# Nanobody design against an FCB group carbonic anhydrase

The starting design is a nanobody (VHH) modelled against a carbonic anhydrase from the FCB group, or possibly one domain of it. All structures and changes in binding described here are computed, not measured.

Target: MIQAGTVVQSNVEPYHHFIALTSPNAADEVLFVTCSDARHFPFEPVRLHEGDHPFVVKETALVLKRTRRVAVAKIASNIPLHFARRTPLDAAVLQRLQAEAKASGRLPPAWIDDLP

Starting design: QVQLQESGGGLVQPGGSLTLSCAASGYTRSIVVTGWFRQAPGKENEGVAAIRRGDGITTYADSVKGRFTISRDNAKDTVYLRMNSLKPEDTAIYYCASKARTTDLLDLSYYWGQGTQVTVSS

Co-folded model of the target and the binder:
């Protein structure tokens, strides 16, 4: 099941991790956020740090400018070939990321409604 | 351009084994991951297993973990799915699928084979 806090990793190089930042909206879509080395995105404000999740071995940016509304079925039907499922985010980490993304001003106003 | 051809399907009793093969031809150097989907009668398509070309890491659907093994023979551009402990619910058309290298992180398109039938019945 794809829900807020779901983590997947692409099986296509460079094997980026993605996070479902929201639970499915009325159209059964989530905000699907790319995670990347923070050094490549110095102006992205929302970050993961070591200890937040096993995949995070260095400071990692949520690349909000690449965020998309993506259908749950599109993500789920591409596991395990395109995406490998990973352990979900802890609730405290997820809540922090959601609050920071909402406060960032980086997401379209219409997508802010998908955040709690 | 990549072409995929499956083989090895058939009729088998519950608890039996089969090995499926997926032979790739054409511009096979572009392939970065190969795997299997299956579609049972009246059900949606389900991803089964995948193997990454670069490092050989494998991933499996929970429904087949411990029973199915995906492997790759680089010299023959062939990927195998060894299916053990087969159950009636494994009955499906099995499709080989592969992805080429892409710069679009959300490109979910695949090259597809034509499918091979696996039937598990008493």
């Amino acid at each position: 099941m794809i829900q807020a806090g779901t983590v997947v990793q692409s099986n296509v190089e460079p094997y980026h991790h993605f996070i479902a930042l929201t639970s499915p909206n009325a159209a059964d879509e989530v905000l699907f956020v790319t995670c990347s080395d923070a050094r490549h995105f110095p102006f992205e404000p929302v970050r993961l740090h070591e200890g937040d999740h096993p995949f995070v071995v260095k400071e990692t940016a949520l690349v909000l400018k690449r965020t998309r509304r993506v259908a749950v079925a599109k993500i789920a039907s591409n596991i395990p070939l395109h995406f490998a499922r990973r352990t979900p985010l802890d609730a405290a980490v997820l809540q922090r990321l959601q609050a920071e993304a909402k406060a960032s001003g980086r997401l379209p106003p219409a997508w802010i409604d998908d955040l709690p | 351009q990549v072409q995929l051809q499956e083989s090895g399907g058939g009729l088998v009793q519950p608890g039996g084994s089969l090995t499926l093969s997926c032979a790739a031809s054409g511009y096979t150097r572009s392939i970065v991951v190969t795997g299997w989907f299956r579609q049972a009668p009246g059900k949606e398509n389900e991803g089964v297993a995948a193997i990454r070309r670069g490092d050989g890491i494998t991933t499996y659907a929970d429904s087949v973990k411990g029973r199915f093994t995906i492997s790759r023979d680089n010299a023959k551009d062939t990927v195998y799915l060894r299916m053990n402990s087969l159950k009636p619910e494994d009955t499906a058309i099995y499709y080989c699928a592969s992805k080429a290298r892409t710069t679009d992180l959300l490109d979910l398109s695949y090259y597809w084979g034509q499918g091979t039938q696996v039937t598990v019945s008493s």

Numbering is sequential along each chain and follows no antibody scheme. The binder gathers Val33 (CDR1), Phe37 (framework), Ala50 (CDR2), Lys99 and Tyr110 (both CDR3) around Leu81, on a target loop. CDR3 also lays Leu105 and Leu106 against target strands near Phe18, and Leu108 beside a helix carrying Lys74 and Asn78.

## 1. p.Val32Met and p.Gly35Val

In CDR1, Val32 rests against target Val12, and Gly35 grazes target Leu81. The calculation strongly disfavors the mutant, which has no reliable binding pose. Both replacements are larger, so crowding is plausible at either site.

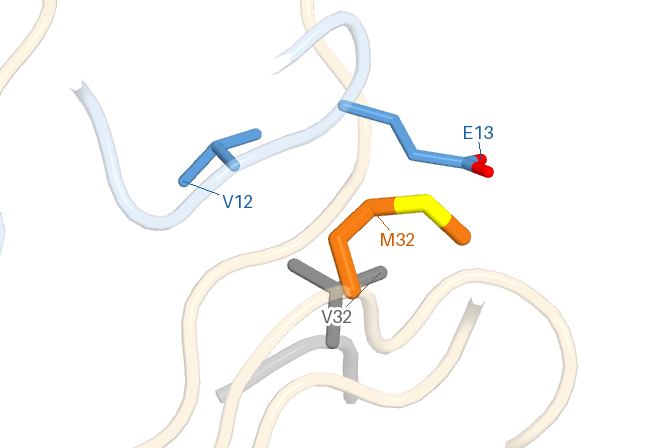
Position 32 in p.Val32Met, with the old side chain gray, the new one orange, and target Val12 and Glu13 blue. The close-ups each come from a single predicted structure, whose polar contacts are dashed; the discussion ignores those that don't recur across predictions.

## 2. p.Arg101Tyr and p.Tyr110Phe

In CDR3, Arg101 forms a salt bridge with target Glu13, while Tyr110 hydrogen-bonds to target Asn78 and lies against Asn78 and Leu81. Predicted affinity decreases. Tyr101 finds no stable partner, and Phe110 keeps the packing without the hydrogen bond. Either lost polar interaction could be responsible.

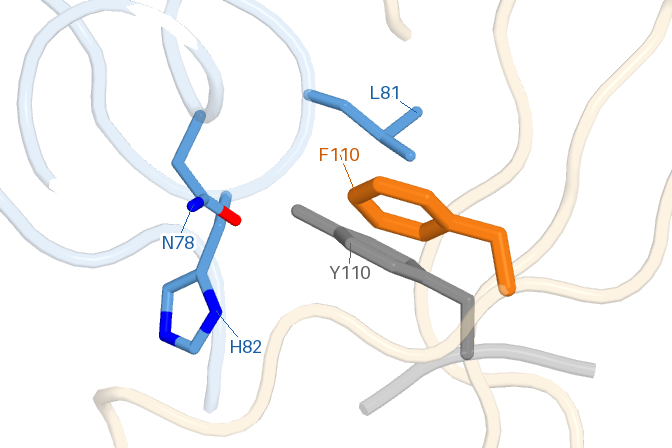
p.Tyr110Phe beside target Asn78, Leu81 and His82.

## 3. p.Leu108Glu

Binder Leu108 nestles among target Lys74, Asn78, His82 and Phe83. This mutant is expected to be a much weaker binder, and its placement becomes uncertain. Despite the nearby lysine, the site seems to need nonpolar packing, and partly burying a carboxylate is costly.

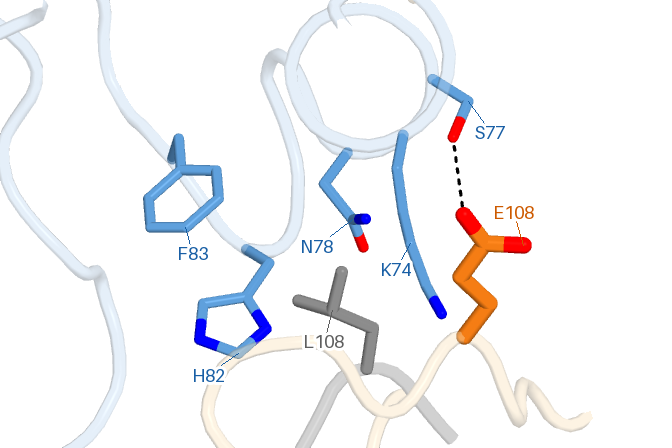
p.Leu108Glu with target Lys74, Asn78, His82 and Phe83.

## 4. p.Asp55Leu

Asp55 in CDR2 only brushes target Tyr15. The modelled interaction gets weaker. Leu55 makes no lasting contact, although binder Arg52 gains a hydrogen bond to target Asn11. The contacts do not explain the decline.

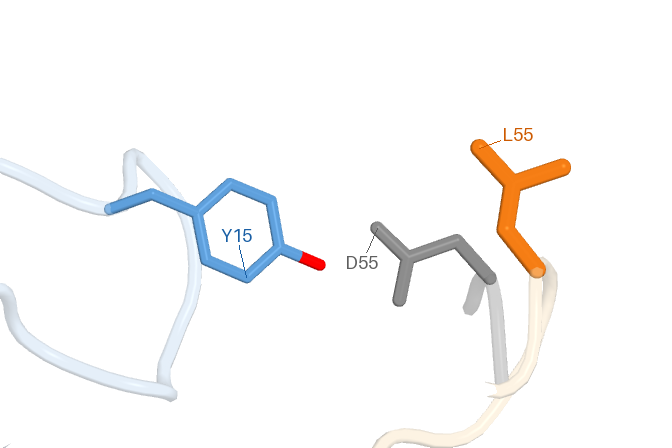
p.Asp55Leu near target Tyr15.

## 5. p.Gly35Glu and p.Ala50Leu

Binder Gly35 lies just within reach of target Leu81, and Ala50 presses against it. The mutant scores far below the best design so far, with no dependable pose. Either larger side chain may fill space that Leu81 needs.

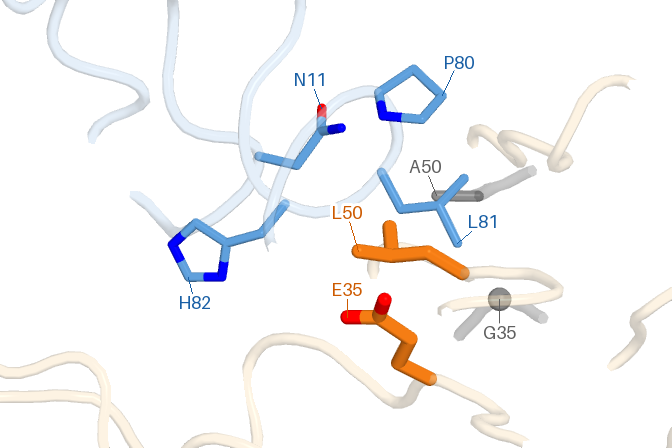
p.Ala50Leu and p.Gly35Glu around target Pro80, Leu81 and His82.

## 6. p.Leu105Ile

Leu105 in CDR3 contacts target His16 and Phe18. Predicted affinity is essentially unchanged, and the starting design is retained. Ile105 keeps Phe18, loses His16 and makes a backbone hydrogen bond to target His82. The position appears to tolerate a differently shaped nonpolar residue.

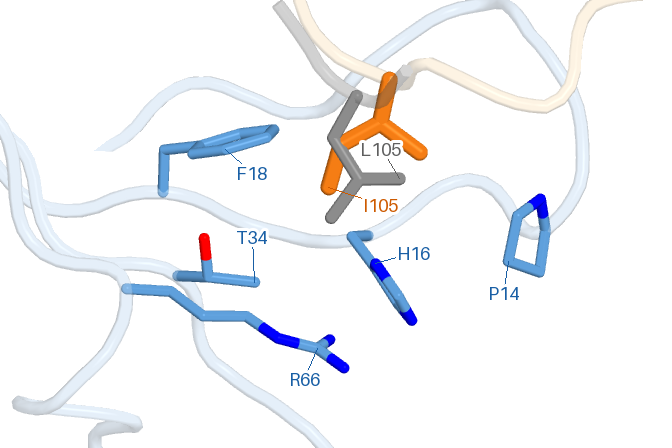
p.Leu105Ile beside target His16 and Phe18.

## 7. p.Asp107Asn and p.Leu108Gln

In CDR3, Asp107 skims target His82, while Leu108 fills the site between target Lys74 and Phe83. The modelled interaction gets much weaker, and no convincing pose emerges. Given the glutamate result, polarity at 108 is the likelier cause, though this pair cannot establish it.

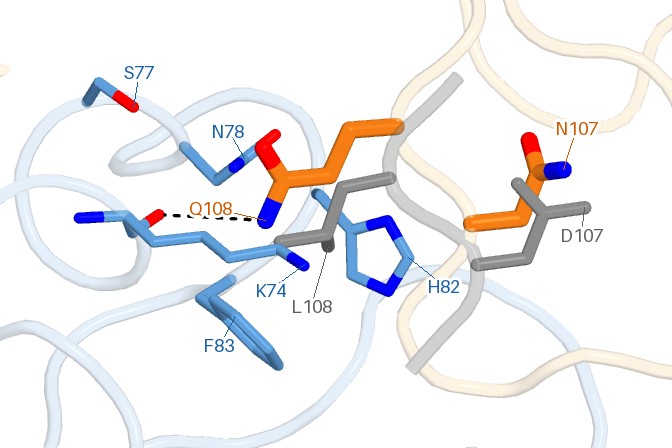
p.Leu108Gln and p.Asp107Asn with target Lys74, Asn78, His82 and Phe83.

## 8. p.Gly35Asn

Binder Gly35, at the edge of target Leu81, now changes alone. The calculation heavily disfavors the mutant and cannot place it with confidence. This mutation is therefore damaging by itself, perhaps because a side chain crowds Leu81 or disturbs the nanobody's own packing.

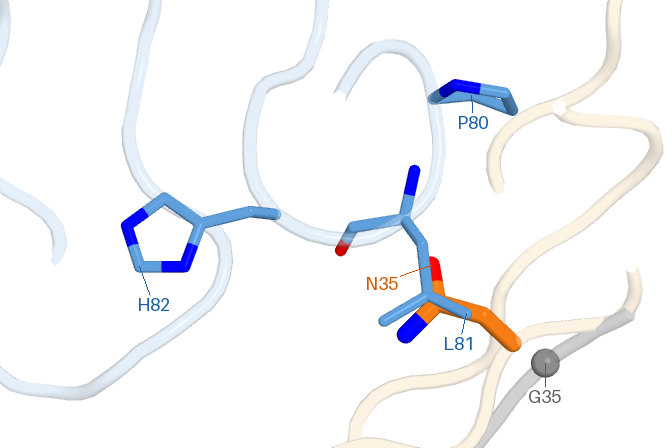
p.Gly35Asn laid onto the earlier design's pose, near target Pro80, Leu81 and His82.

## 9. p.Lys99His and p.Asp107Asn

Binder Lys99 stretches along target Val12, Leu81 and His82, and Asp107 lightly meets His82. The mutant is expected to be a weaker binder.

His99 keeps Leu81 and His82, hydrogen-bonding to the latter, but loses Val12. Asn107 grazes target Lys74. Binder Leu105 gains contacts, while Val32, Thr59 and Leu106 each give one up. Histidine may lack lysine's reach, although the two mutations cannot be separated.

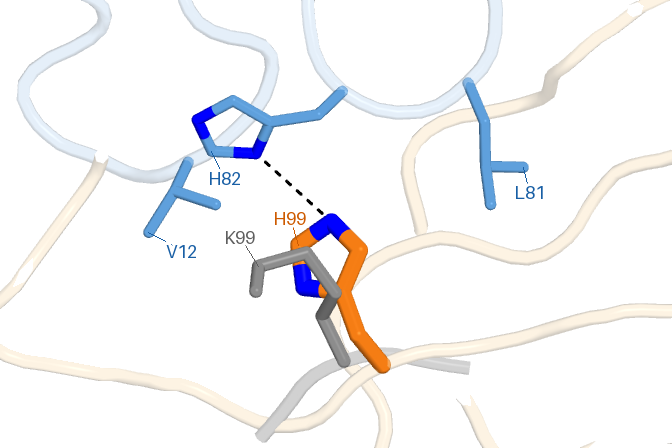
p.Lys99His among target Val12, Leu81 and His82.

## 10. p.Val32Leu and p.Ala50Thr

Binder Val32 touches target Val12, and Ala50 touches target Leu81. Predicted affinity decreases sharply, leaving no trustworthy pose. Even modest extra bulk may be too much at one or both positions, but neither is tested alone.

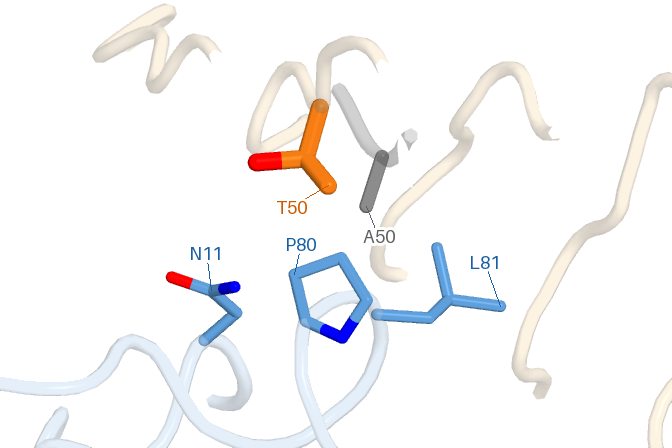
p.Ala50Thr near target Asn11, Pro80 and Leu81.

## 11. p.Val33Ser

Val33 in CDR1 sits against target Leu81. The mutant scores well below the best design so far, and its pose is unresolved. Small, polar serine probably removes nonpolar support for the interface or for CDR1 itself.

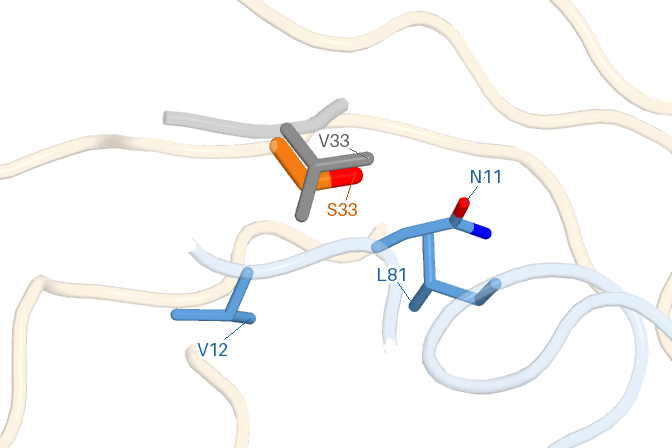
p.Val33Ser with target Asn11, Val12 and Leu81.

## 12. p.Leu106Glu

Binder Leu106 covers target Phe18, Phe32 and Arg68. The calculation disfavors this mutant. Glu106 forms a salt bridge with Arg68 but leaves both phenylalanines. Amid some gains elsewhere, binder Leu105 loses Phe18 and Leu108 loses target Phe83. The charge pair apparently cannot repay the lost nonpolar packing.

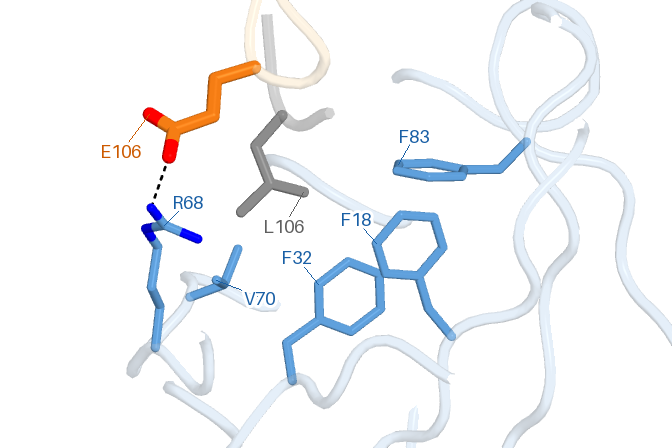
p.Leu106Glu facing target Phe18, Phe32 and Arg68.

## 13. p.Gly35Ala and p.Arg52Leu

Binder Gly35 borders target Leu81, and Arg52 in CDR2 lies along target Asn11 and Tyr15. The modelled interaction gets far weaker, with no credible pose. Even a methyl group at 35 may be excessive, but losing the arginine could also explain the result.

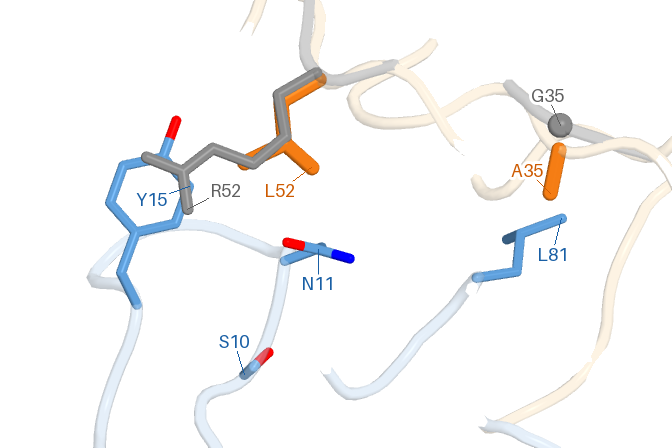
p.Arg52Leu and p.Gly35Ala laid onto the earlier design's pose, near target Asn11, Tyr15 and Leu81.

## 14. p.Leu108Phe

Binder Leu108 contacts target Lys74, Asn78, His82 and Phe83. Predicted affinity increases, and p.Leu108Phe is carried forward in the new best design so far.

Phe108 keeps the same partners. Its broad ring probably fills the site more fully while preserving the nonpolar character that glutamate and glutamine lack. Elsewhere, binder Asp104 gains a salt bridge with target Arg68, Val33 leaves target Leu81, and Thr59 trades its hydrogen bond to the target Pro80 backbone for packing.

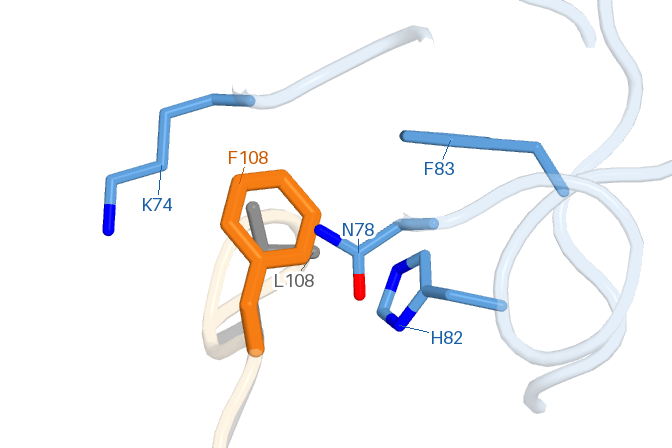
p.Leu108Phe among target Lys74, Asn78, His82 and Phe83.

## 15. p.Thr58Ala and p.Leu105Pro

Thr58 in CDR2 has no persistent target contact. Binder Leu105 touches target His16 and Phe18 and, in this background, makes a backbone hydrogen bond to target His82. The mutant scores above the best design so far, and both mutations are carried forward.

Ala58 stays off the target, while Pro105 keeps Phe18 and the hydrogen bond but drops His16. Binder Thr59 now hydrogen-bonds to target Asn11 and the Pro80 backbone, Val33 meets Asn11, and Leu106 loses Phe18. Proline may stiffen CDR3, or alanine may let neighboring Thr59 settle; neither can be credited alone.

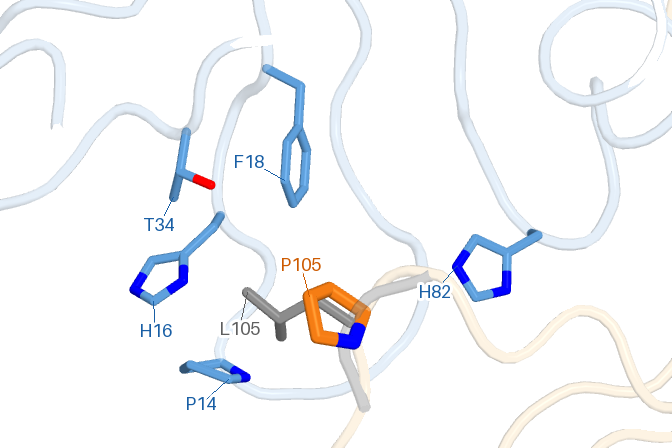
p.Leu105Pro with target His16, Phe18 and His82.

## 16. p.Lys99Tyr and p.Tyr110Phe

Binder Lys99 now contacts target Val12 and His82, and Tyr110 still holds target Asn78 and Leu81. This mutant is expected to be a far weaker binder and has no well-defined pose. Since Phe110 allowed a pose in mutant 2, the bulky ring at 99 is the stronger suspect, though the background differs.

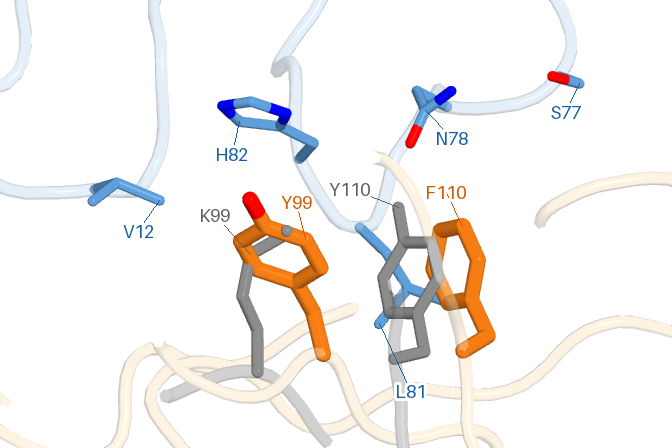
p.Tyr110Phe and p.Lys99Tyr around target Val12, Asn78, Leu81 and His82.

## 17. p.Leu106Tyr and p.Tyr110Phe

Binder Leu106 rests on target Phe32 and Arg68, while Tyr110 hydrogen-bonds to target Asn78 and contacts Leu81. Predicted affinity decreases greatly.

Tyr106 adds target Phe18 and Val70, plus hydrogen bonds to the Phe32 and Arg66 backbone. Phe110 adds target His82 but loses the Asn78 hydrogen bond. Binder Lys99 and Pro105 lose their hold on His82, and Thr59 its bond to target Asn11. The larger residue at 106 may gain locally by displacing the rest of the interface, though Phe110 could share the blame.

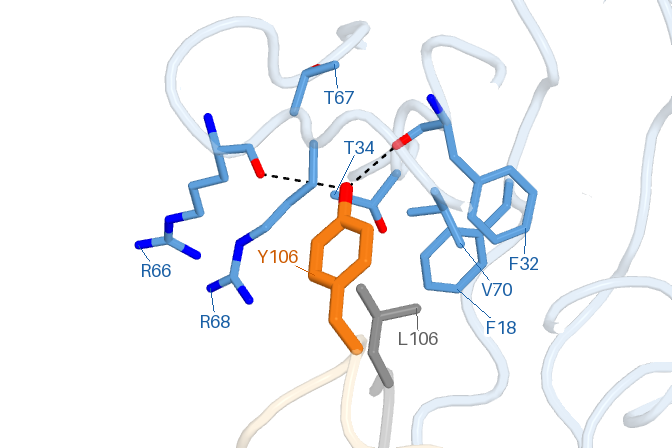
p.Leu106Tyr with target Phe18, Phe32, Arg66, Arg68 and Val70.

## Final design and what the target wants

The best design overall is mutant 15, carrying p.Thr58Ala, p.Leu105Pro and p.Leu108Phe. It is expected to be a much stronger binder than the start, with moderate confidence in the modelled interface.

Final design: QVQLQESGGGLVQPGGSLTLSCAASGYTRSIVVTGWFRQAPGKENEGVAAIRRGDGIATYADSVKGRFTISRDNAKDTVYLRMNSLKPEDTAIYYCASKARTTDPLDFSYYWGQGTQVTVSS

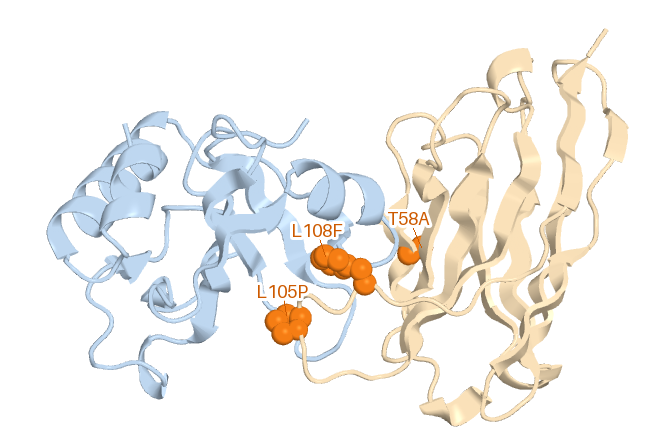
The final complex, with the target pale blue, the binder pale orange, and side chains that differ from the start as orange spheres.

The predictions favor a nonpolar CDR3 face: phenylalanine at binder position 108 against target His82 and Phe83, leucine at 106 over target Phe32 and Arg68, and a compact residue at 105 on target Phe18, preferably proline paired with Ala58. Around target Leu81, Val12 and Asn11, they favor keeping binder Gly35 and Val33 and, on evidence from paired mutations only, Ala50, Val32 and slender Lys99. Binder Tyr110 and Thr59 supply hydrogen bonds to target Asn78, Asn11 and the Pro80 backbone, and every mutant lacking the Tyr110 hydroxyl scores lower, always alongside another mutation.

The calculation disfavors added bulk around target Leu81, serine at binder position 33, leucine at 55, and glutamate at 106 or 108, even with a positive target residue close by.